Researcher: The target is the co-chaperone DjlA N-terminal domain-containing protein from Hyphomicrobiales.

Target sequence: MPSLGAQDALIHLMVAMAAADGGISDTELRGVGALLATAPVFAGFDLQRLPDVADRCREILASEDGLADLIAEIAGSVPVKLHETAYALAVEIAASDTRAGQPELRLLQMLRDDLDLDPLATAAIERSARVRYRKLCPPRTGCRGSISASVPRSAS

Starting binder: SISAREFREFNRPILLENIARIIAVLKRAIEKEEREGGGQESEDFLIFARALLTMTEALYASLAQ

Co-folded model of the target and the binder:
Amino acid sequence: MPSLGAQDALIHLMVAMAAADGGISDTELRGVGALLATAPVFAGFDLQRLPDVADRCREILASEDGLADLIAEIAGSVPVKLHETAYALAVEIAASDTRAGQPELRLLQMLRDDLDLDPLATAAIERSARVRYRKLCPPRTGCRGSISASVPRSAS
Amino acid sequence: SISAREFREFNRPILLENIARIIAVLKRAIEKEEREGGGQESEDFLIFARALLTMTEALYASLAQ
């Protein structure tokens, strides 16, 4: 199956969500790669195409209104039957970090509006992600800087 | 609904800061994998991470204009 505009657009969406999130760790970065490897919407996607996908993204972003064109490309290239799938991918990236930032929430709102998503469907998608990232014993506010919440310095 | 132009204008400083952090994470992850990695999973990760770095740098440049 040759690259459809949908798969490339979904990859561009994942980049936009990562940019809005801002807190992607090495572990979360590998999680995004795992989505590309395992999510059924990417079945048949050849990783060797990623340089071409990246070049396309760069070309869109070079235009006068590059970010606007990128968002429009996402909304226009994903078929209606995959709009909820696109939202689910975006939420997956957002949920991989336990914090929610203003740009991340606004991008999700834009997707709900621009993809004309059913509010019941978006609530279910968000709930599913929240359930999967719930911990057995949530730490008492991680902002206290306990050793278990710290990333080792100079980890190599 | 919020247009992409309004999203960019409202969030530009936060987006640039976030993107710079992602670029640093990507560069560190690529360097570590090039030094310590091996095998097919390592090569697949490098293809992915380099493409993501290219796209993320392009996004930074677009917003920094």

Modeller: All structures and effects on binding here are computed, not measured, and may be mistaken.

Researcher: What happens with histidine in place of the binder's Phe48, which rests against target Leu29, Val32, Gly33 and Leu50?

Modeller: The variant is far inferior to the start by the score, with no reliable pose. A polar ring probably suits this greasy patch poorly.

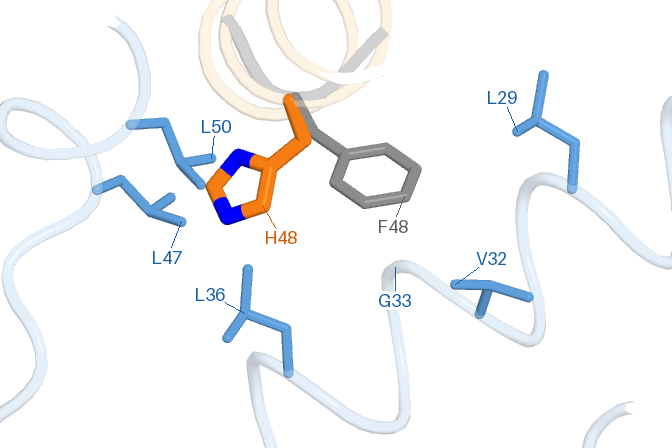
Histidine (orange) in place of Phe48 (gray), overlaid on the earlier pose, with target residues including Leu29 and Val32 in blue. In every panel, a dashed line is a polar contact in that particular model; the description keeps to bonds found in a majority of the models.

Researcher: And phenylalanine in place of Met55, which touches target Val15, Ala54 and Cys57?

Modeller: Far inferior too, and its placement is uncertain. A rigid ring may not fit where flexible methionine does.

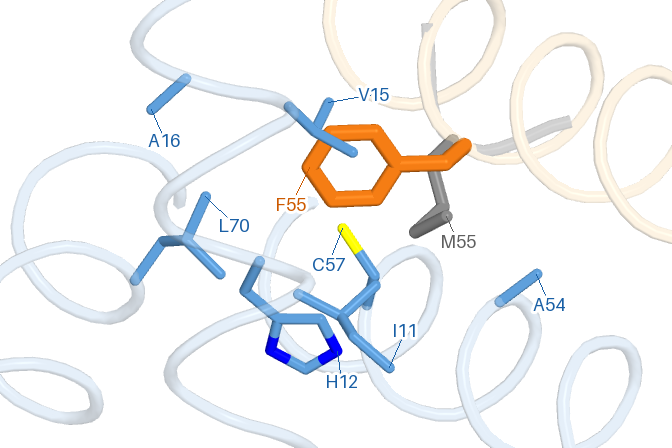
Phenylalanine in place of Met55, overlaid on the earlier pose near target Val15, Ala54 and Cys57.

Researcher: Take isoleucine in place of Phe7, with lysines in place of Ala29 and Leu52. Phe7 contacts target Leu67, Pro103, Arg106, Leu107 and Met110; Ala29 grazes target Leu29; Leu52 meets target Val15.

Modeller: By the score it falls far below the start. No dependable complex emerges, and the substitutions' effects cannot be separated.

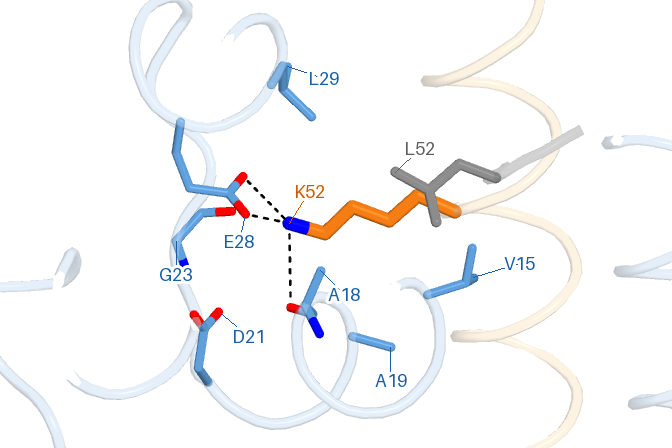
Lysine in place of Leu52, near target Val15, Ala18 and Glu28.

Researcher: What about leucine in place of Ser1, lysine in place of Arg8 and valine in place of Ile47? The originals respectively brush target Asp114, form a salt bridge with Asp65, and touch Leu47 and Leu50.

Modeller: Again far inferior, without a trustworthy pose. Lysine and valine keep the charge and greasiness but shorten the reach, which might matter.

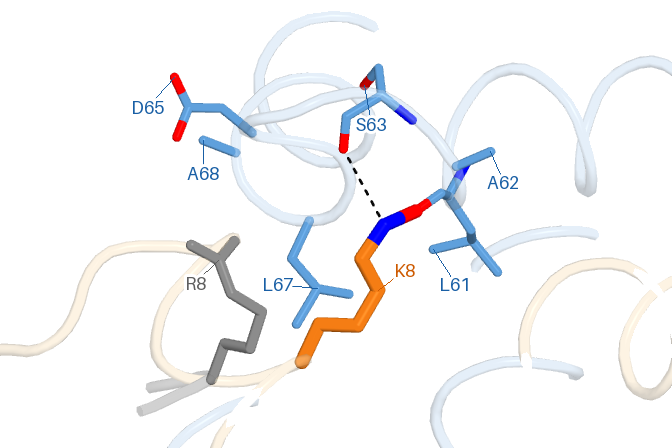
Lysine in place of Arg8, near target Asp65 and Leu67.

Researcher: Consider tryptophan in place of Phe7, on the target's Leu67 and Pro103 patch, with tyrosine in place of Ile19, against target Ala19.

Modeller: This is far superior by the score and becomes the current lead. Trp7 contacts target Leu67, Pro103 and Arg106, while Tyr19 stays on Ala19. The binder shifts, bringing Phe48 onto target Leu36 and breaking Arg8's salt bridge. Tryptophan's broader ring may help, though neither substitution is isolated.

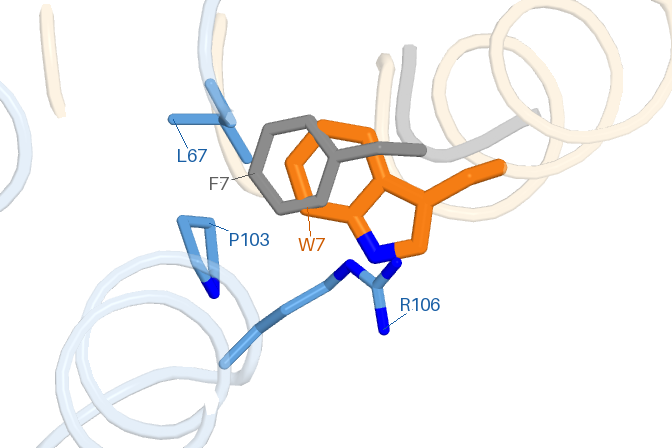
Tryptophan in place of Phe7 beside target Leu67, Pro103 and Arg106, with the old binder overlaid on the new pose.

Researcher: On that lead, how about histidine in place of Val25 and methionine in place of Phe48? Val25 touches target Ser25 and Leu29; Phe48 fills the patch around target Val32.

Modeller: The pair is far inferior. His25 hydrogen-bonds to target Asp26 and the Ile24 backbone, while Met48 keeps most of the patch but misses Leu36. Losing the ring plausibly outweighs the new bonds.

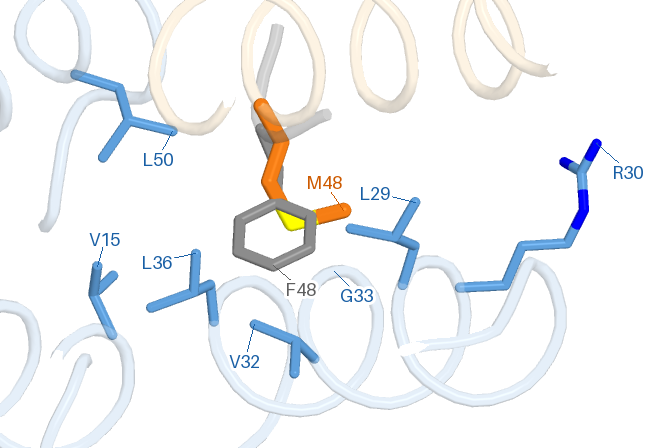
Methionine in place of Phe48, near target Leu29, Val32 and Leu36.

Researcher: Suppose we put tyrosines in place of Glu33 and Thr56, and leucine in place of Met55. Glu33 pairs with target Arg30, Thr56 skims target Ala19, and Met55 touches target Val15, Ala54, Cys57 and Arg58.

Modeller: That ranks far below the current lead and cannot be placed confidently. The missing charge, added bulk or branching at position 55 could each contribute.

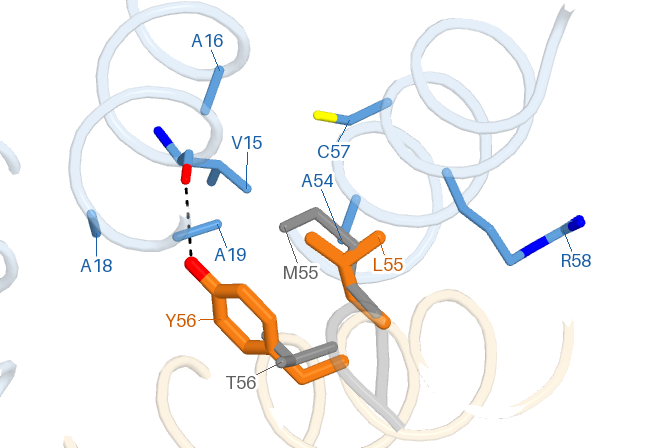
Leucine in place of Met55 and tyrosine in place of Thr56, near target Val15, Ala19 and Cys57.

Researcher: And arginine in place of Leu15, leucine in place of Phe45 and valine in place of Met55? Leu15 meets target Pro103, Phe45 covers target Leu29 and Arg30, and Met55 sits as before.

Modeller: Far inferior by the score, with no credible pose. Thinner hydrophobic packing is a possible cause, but no single substitution can be blamed.

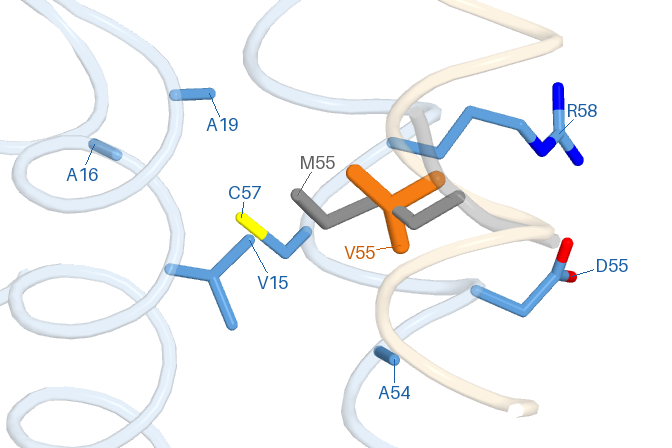
Valine in place of Met55, near target Val15, Ala54 and Cys57.

Researcher: What of aspartate in place of Ala29, which only grazes target Asp26 and Arg30?

Modeller: It proves far inferior. Asp29 finds no steady partner, and the binder moves, gaining contacts through Trp7 but losing target Ser25 from Val25 and target Gly33 from Phe48. Repulsion from target Asp26 may be responsible.

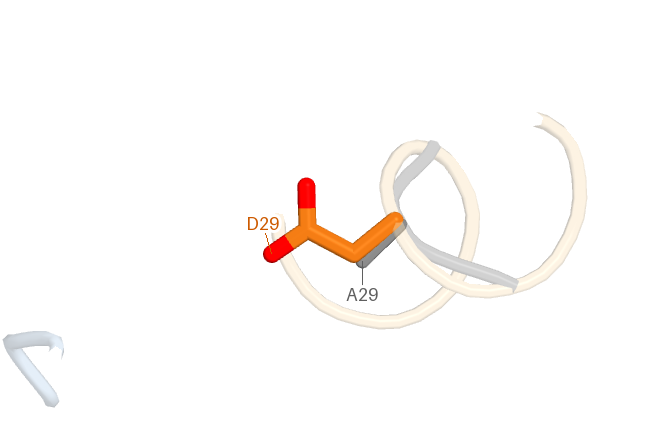
Aspartate in place of Ala29, with no target residue close enough to draw.

Researcher: Now isoleucine in place of Leu15, glutamine in place of Arg21 and aspartate in place of Glu33. The originals respectively touch target Pro103, lie on Gly22 near the like-charged Arg99, and pair with Arg30.

Modeller: The score puts it far behind, and its pose is unresolved. Any relief of repulsion may be outweighed by altered packing or a shorter acid.

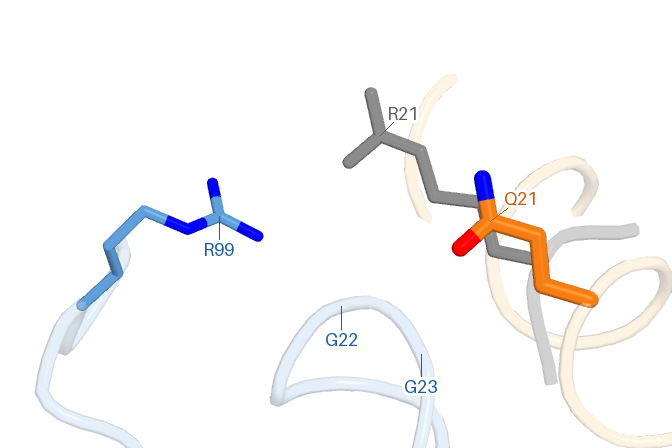
Glutamine in place of Arg21, near target Gly22, Gly23 and Arg99.

Researcher: How does valine fare in place of Leu52, which contacts target Val15 and Ala18?

Modeller: It is inferior by the score. Val52 keeps target Val15 and trades Ala18 for Leu29; the pose shifts and binder Glu33 loses its salt bridge. Valine may be too short here.

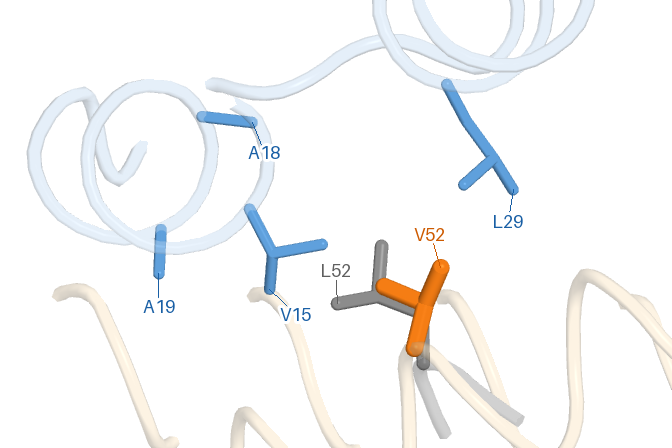
Valine in place of Leu52, near target Val15, Ala18 and Leu29.

Researcher: Take arginine in place of Ser1, valine in place of Ile14 and lysine in place of Asn18. Ser1 has no steady partner, Ile14 touches target Pro103, and Asn18 meets target Gly22 and hydrogen-bonds to the Ala20 backbone.

Modeller: Far inferior, with no reliable placement. Lysine may fail to reproduce asparagine's close backbone bond, though the other substitutions could matter too.

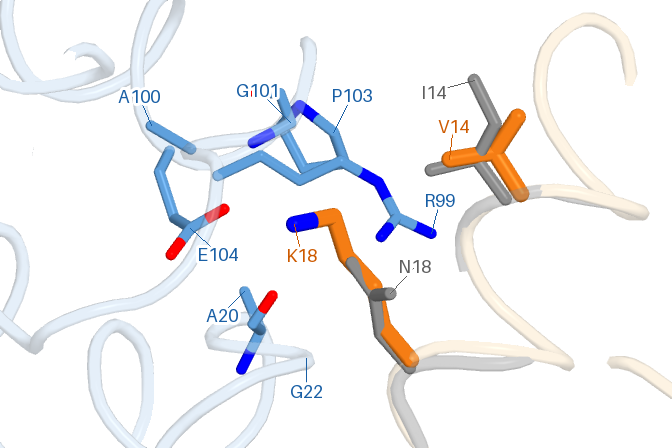
Lysine in place of Asn18 and valine in place of Ile14, overlaid on the earlier pose near target Ala20, Gly22 and Pro103.

Researcher: What about valine in place of Arg8, histidine in place of Val25 and arginine in place of Leu52? Arg8 now bonds to the target's Ser63 backbone, Val25 touches target Ser25 and Leu29, and Leu52 meets target Val15 and Ala18.

Modeller: This variant is superior by the score and becomes the current lead. In a shifted pose, Val8 contacts target Leu67, and His25 touches target Ile24 and Leu29 while bonding to the Ile24 backbone. Arg52 only brushes target Val15, Ala18, Glu28 and Leu29. The new packing and a positive charge near Glu28 may help, but credit belongs to the set.

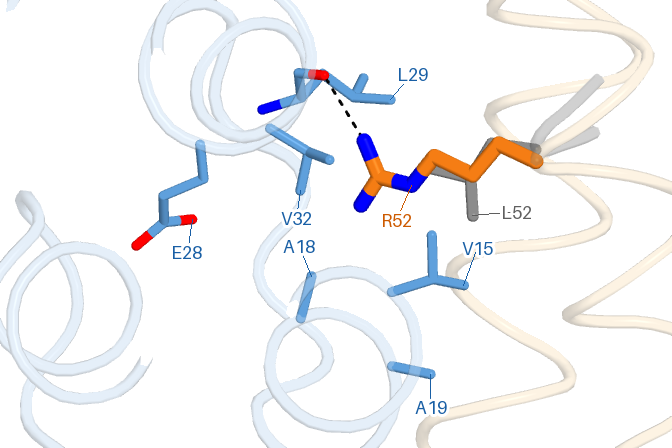
Arginine in place of Leu52, near target Val15, Glu28 and Leu29.

Researcher: And phenylalanine in place of that His25, with tryptophan in place of Ala51, which touches target Leu50?

Modeller: Against the current lead, it is far inferior. Phe25 touches target Ile24 and Ser25 without the hydrogen bond. Trp51 reaches target Ile11, Val15, Leu50 and Ala54, but binder Ile47, Thr54 and Met55 each lose contact there, suggesting crowding.

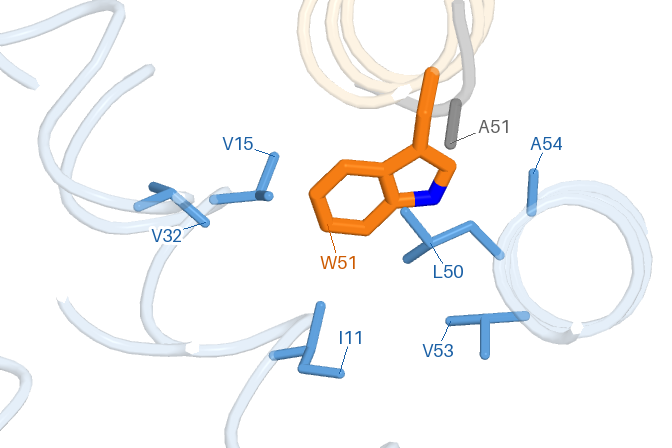
Tryptophan in place of Ala51, near target Ile11, Val15, Leu50 and Ala54.

Researcher: How about valine in place of Leu59, which leans on target Leu61?

Modeller: Far inferior by the score. Val59 keeps target Leu61 and adds Leu67, while binder Leu15 loses target Ala20. The contacts do not explain so large a drop.

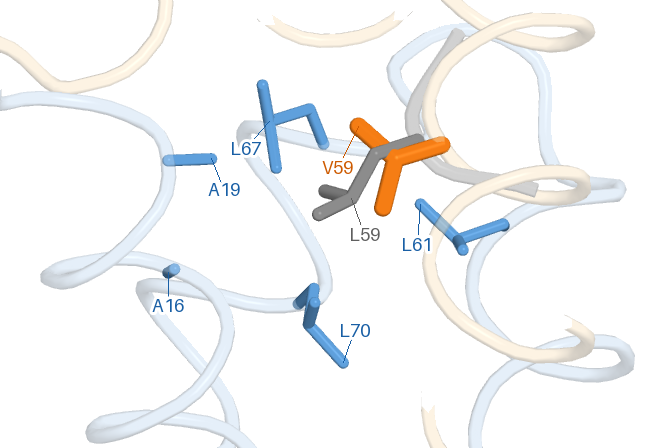
Valine in place of Leu59, near target Leu61 and Leu67.

Researcher: And valine in place of Tyr19, which rests on target Ala19?

Modeller: By the score it is superior, making it the current lead. Val19 keeps that contact. Trp7 gains target Ala20, Ile22 gains target Ala18, and Asn18 bonds to the target's Ala19 backbone, although binder Leu15 loses contacts. A smaller side chain probably lets its neighbours settle closer.

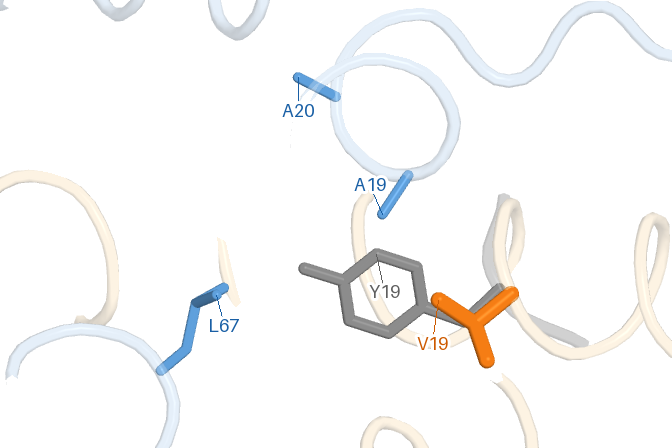
Valine in place of Tyr19, near target Ala19, Ala20 and Leu67.

Researcher: What about serine in place of Met55, which lies against target Val15, Ala54 and Cys57?

Modeller: It is far inferior, with no dependable pose. Small, polar serine likely leaves that hydrophobic site unfilled.

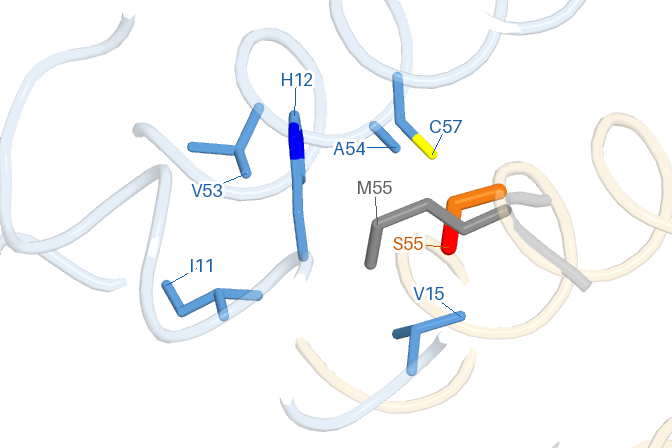
Serine in place of Met55, overlaid on the earlier pose near target Val15, Ala54 and Cys57.

Researcher: Which design comes out best overall?

Modeller: The one carrying Trp7, Val8, Val19, His25 and Arg52. It is far superior to the start by the score, with a confidently predicted interface.

Final binder: SISAREWVEFNRPILLENVARIIAHLKRAIEKEEREGGGQESEDFLIFARARLTMTEALYASLAQ

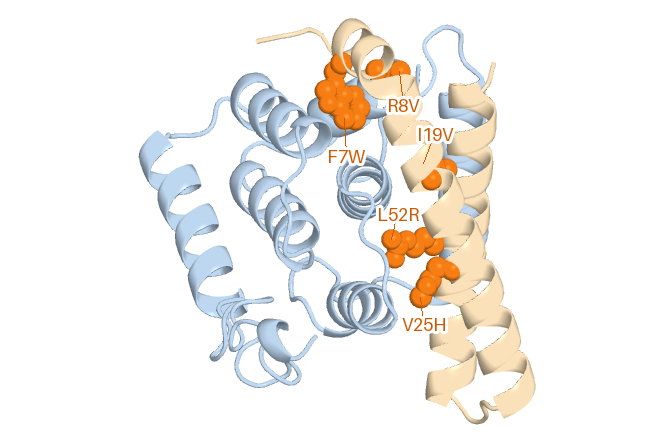
The final complex, with the target pale blue, the binder pale orange and side chains differing from the start as orange spheres.

Researcher: So what does this target want from a binder?

Modeller: The predictions favor hydrophobic anchors on both binder helices. On the second, they prefer aromatic Phe48 against target Leu29, Val32 and Leu50, flexible Met55 against target Val15 and Cys57, and leucine over valine at position 59. On the first, the best design spreads Trp7 between target Leu67 and Pro103, with Val8 alongside, and compact valine beats tyrosine at position 19.

Polar residues complete the modelled interface: Asn18 bonds to the target backbone, His25 now bonds to target Asp26, and Glu33 and Arg52 form salt bridges with target Arg30 and Glu28 respectively. Support for these residues, and for Trp7 and Val8, comes only from contacts and combined substitutions.

The predictions argue against histidine at binder position 48, phenylalanine or serine at 55, aspartate at 29, valine at 52 or 59, and possibly bulk at 51.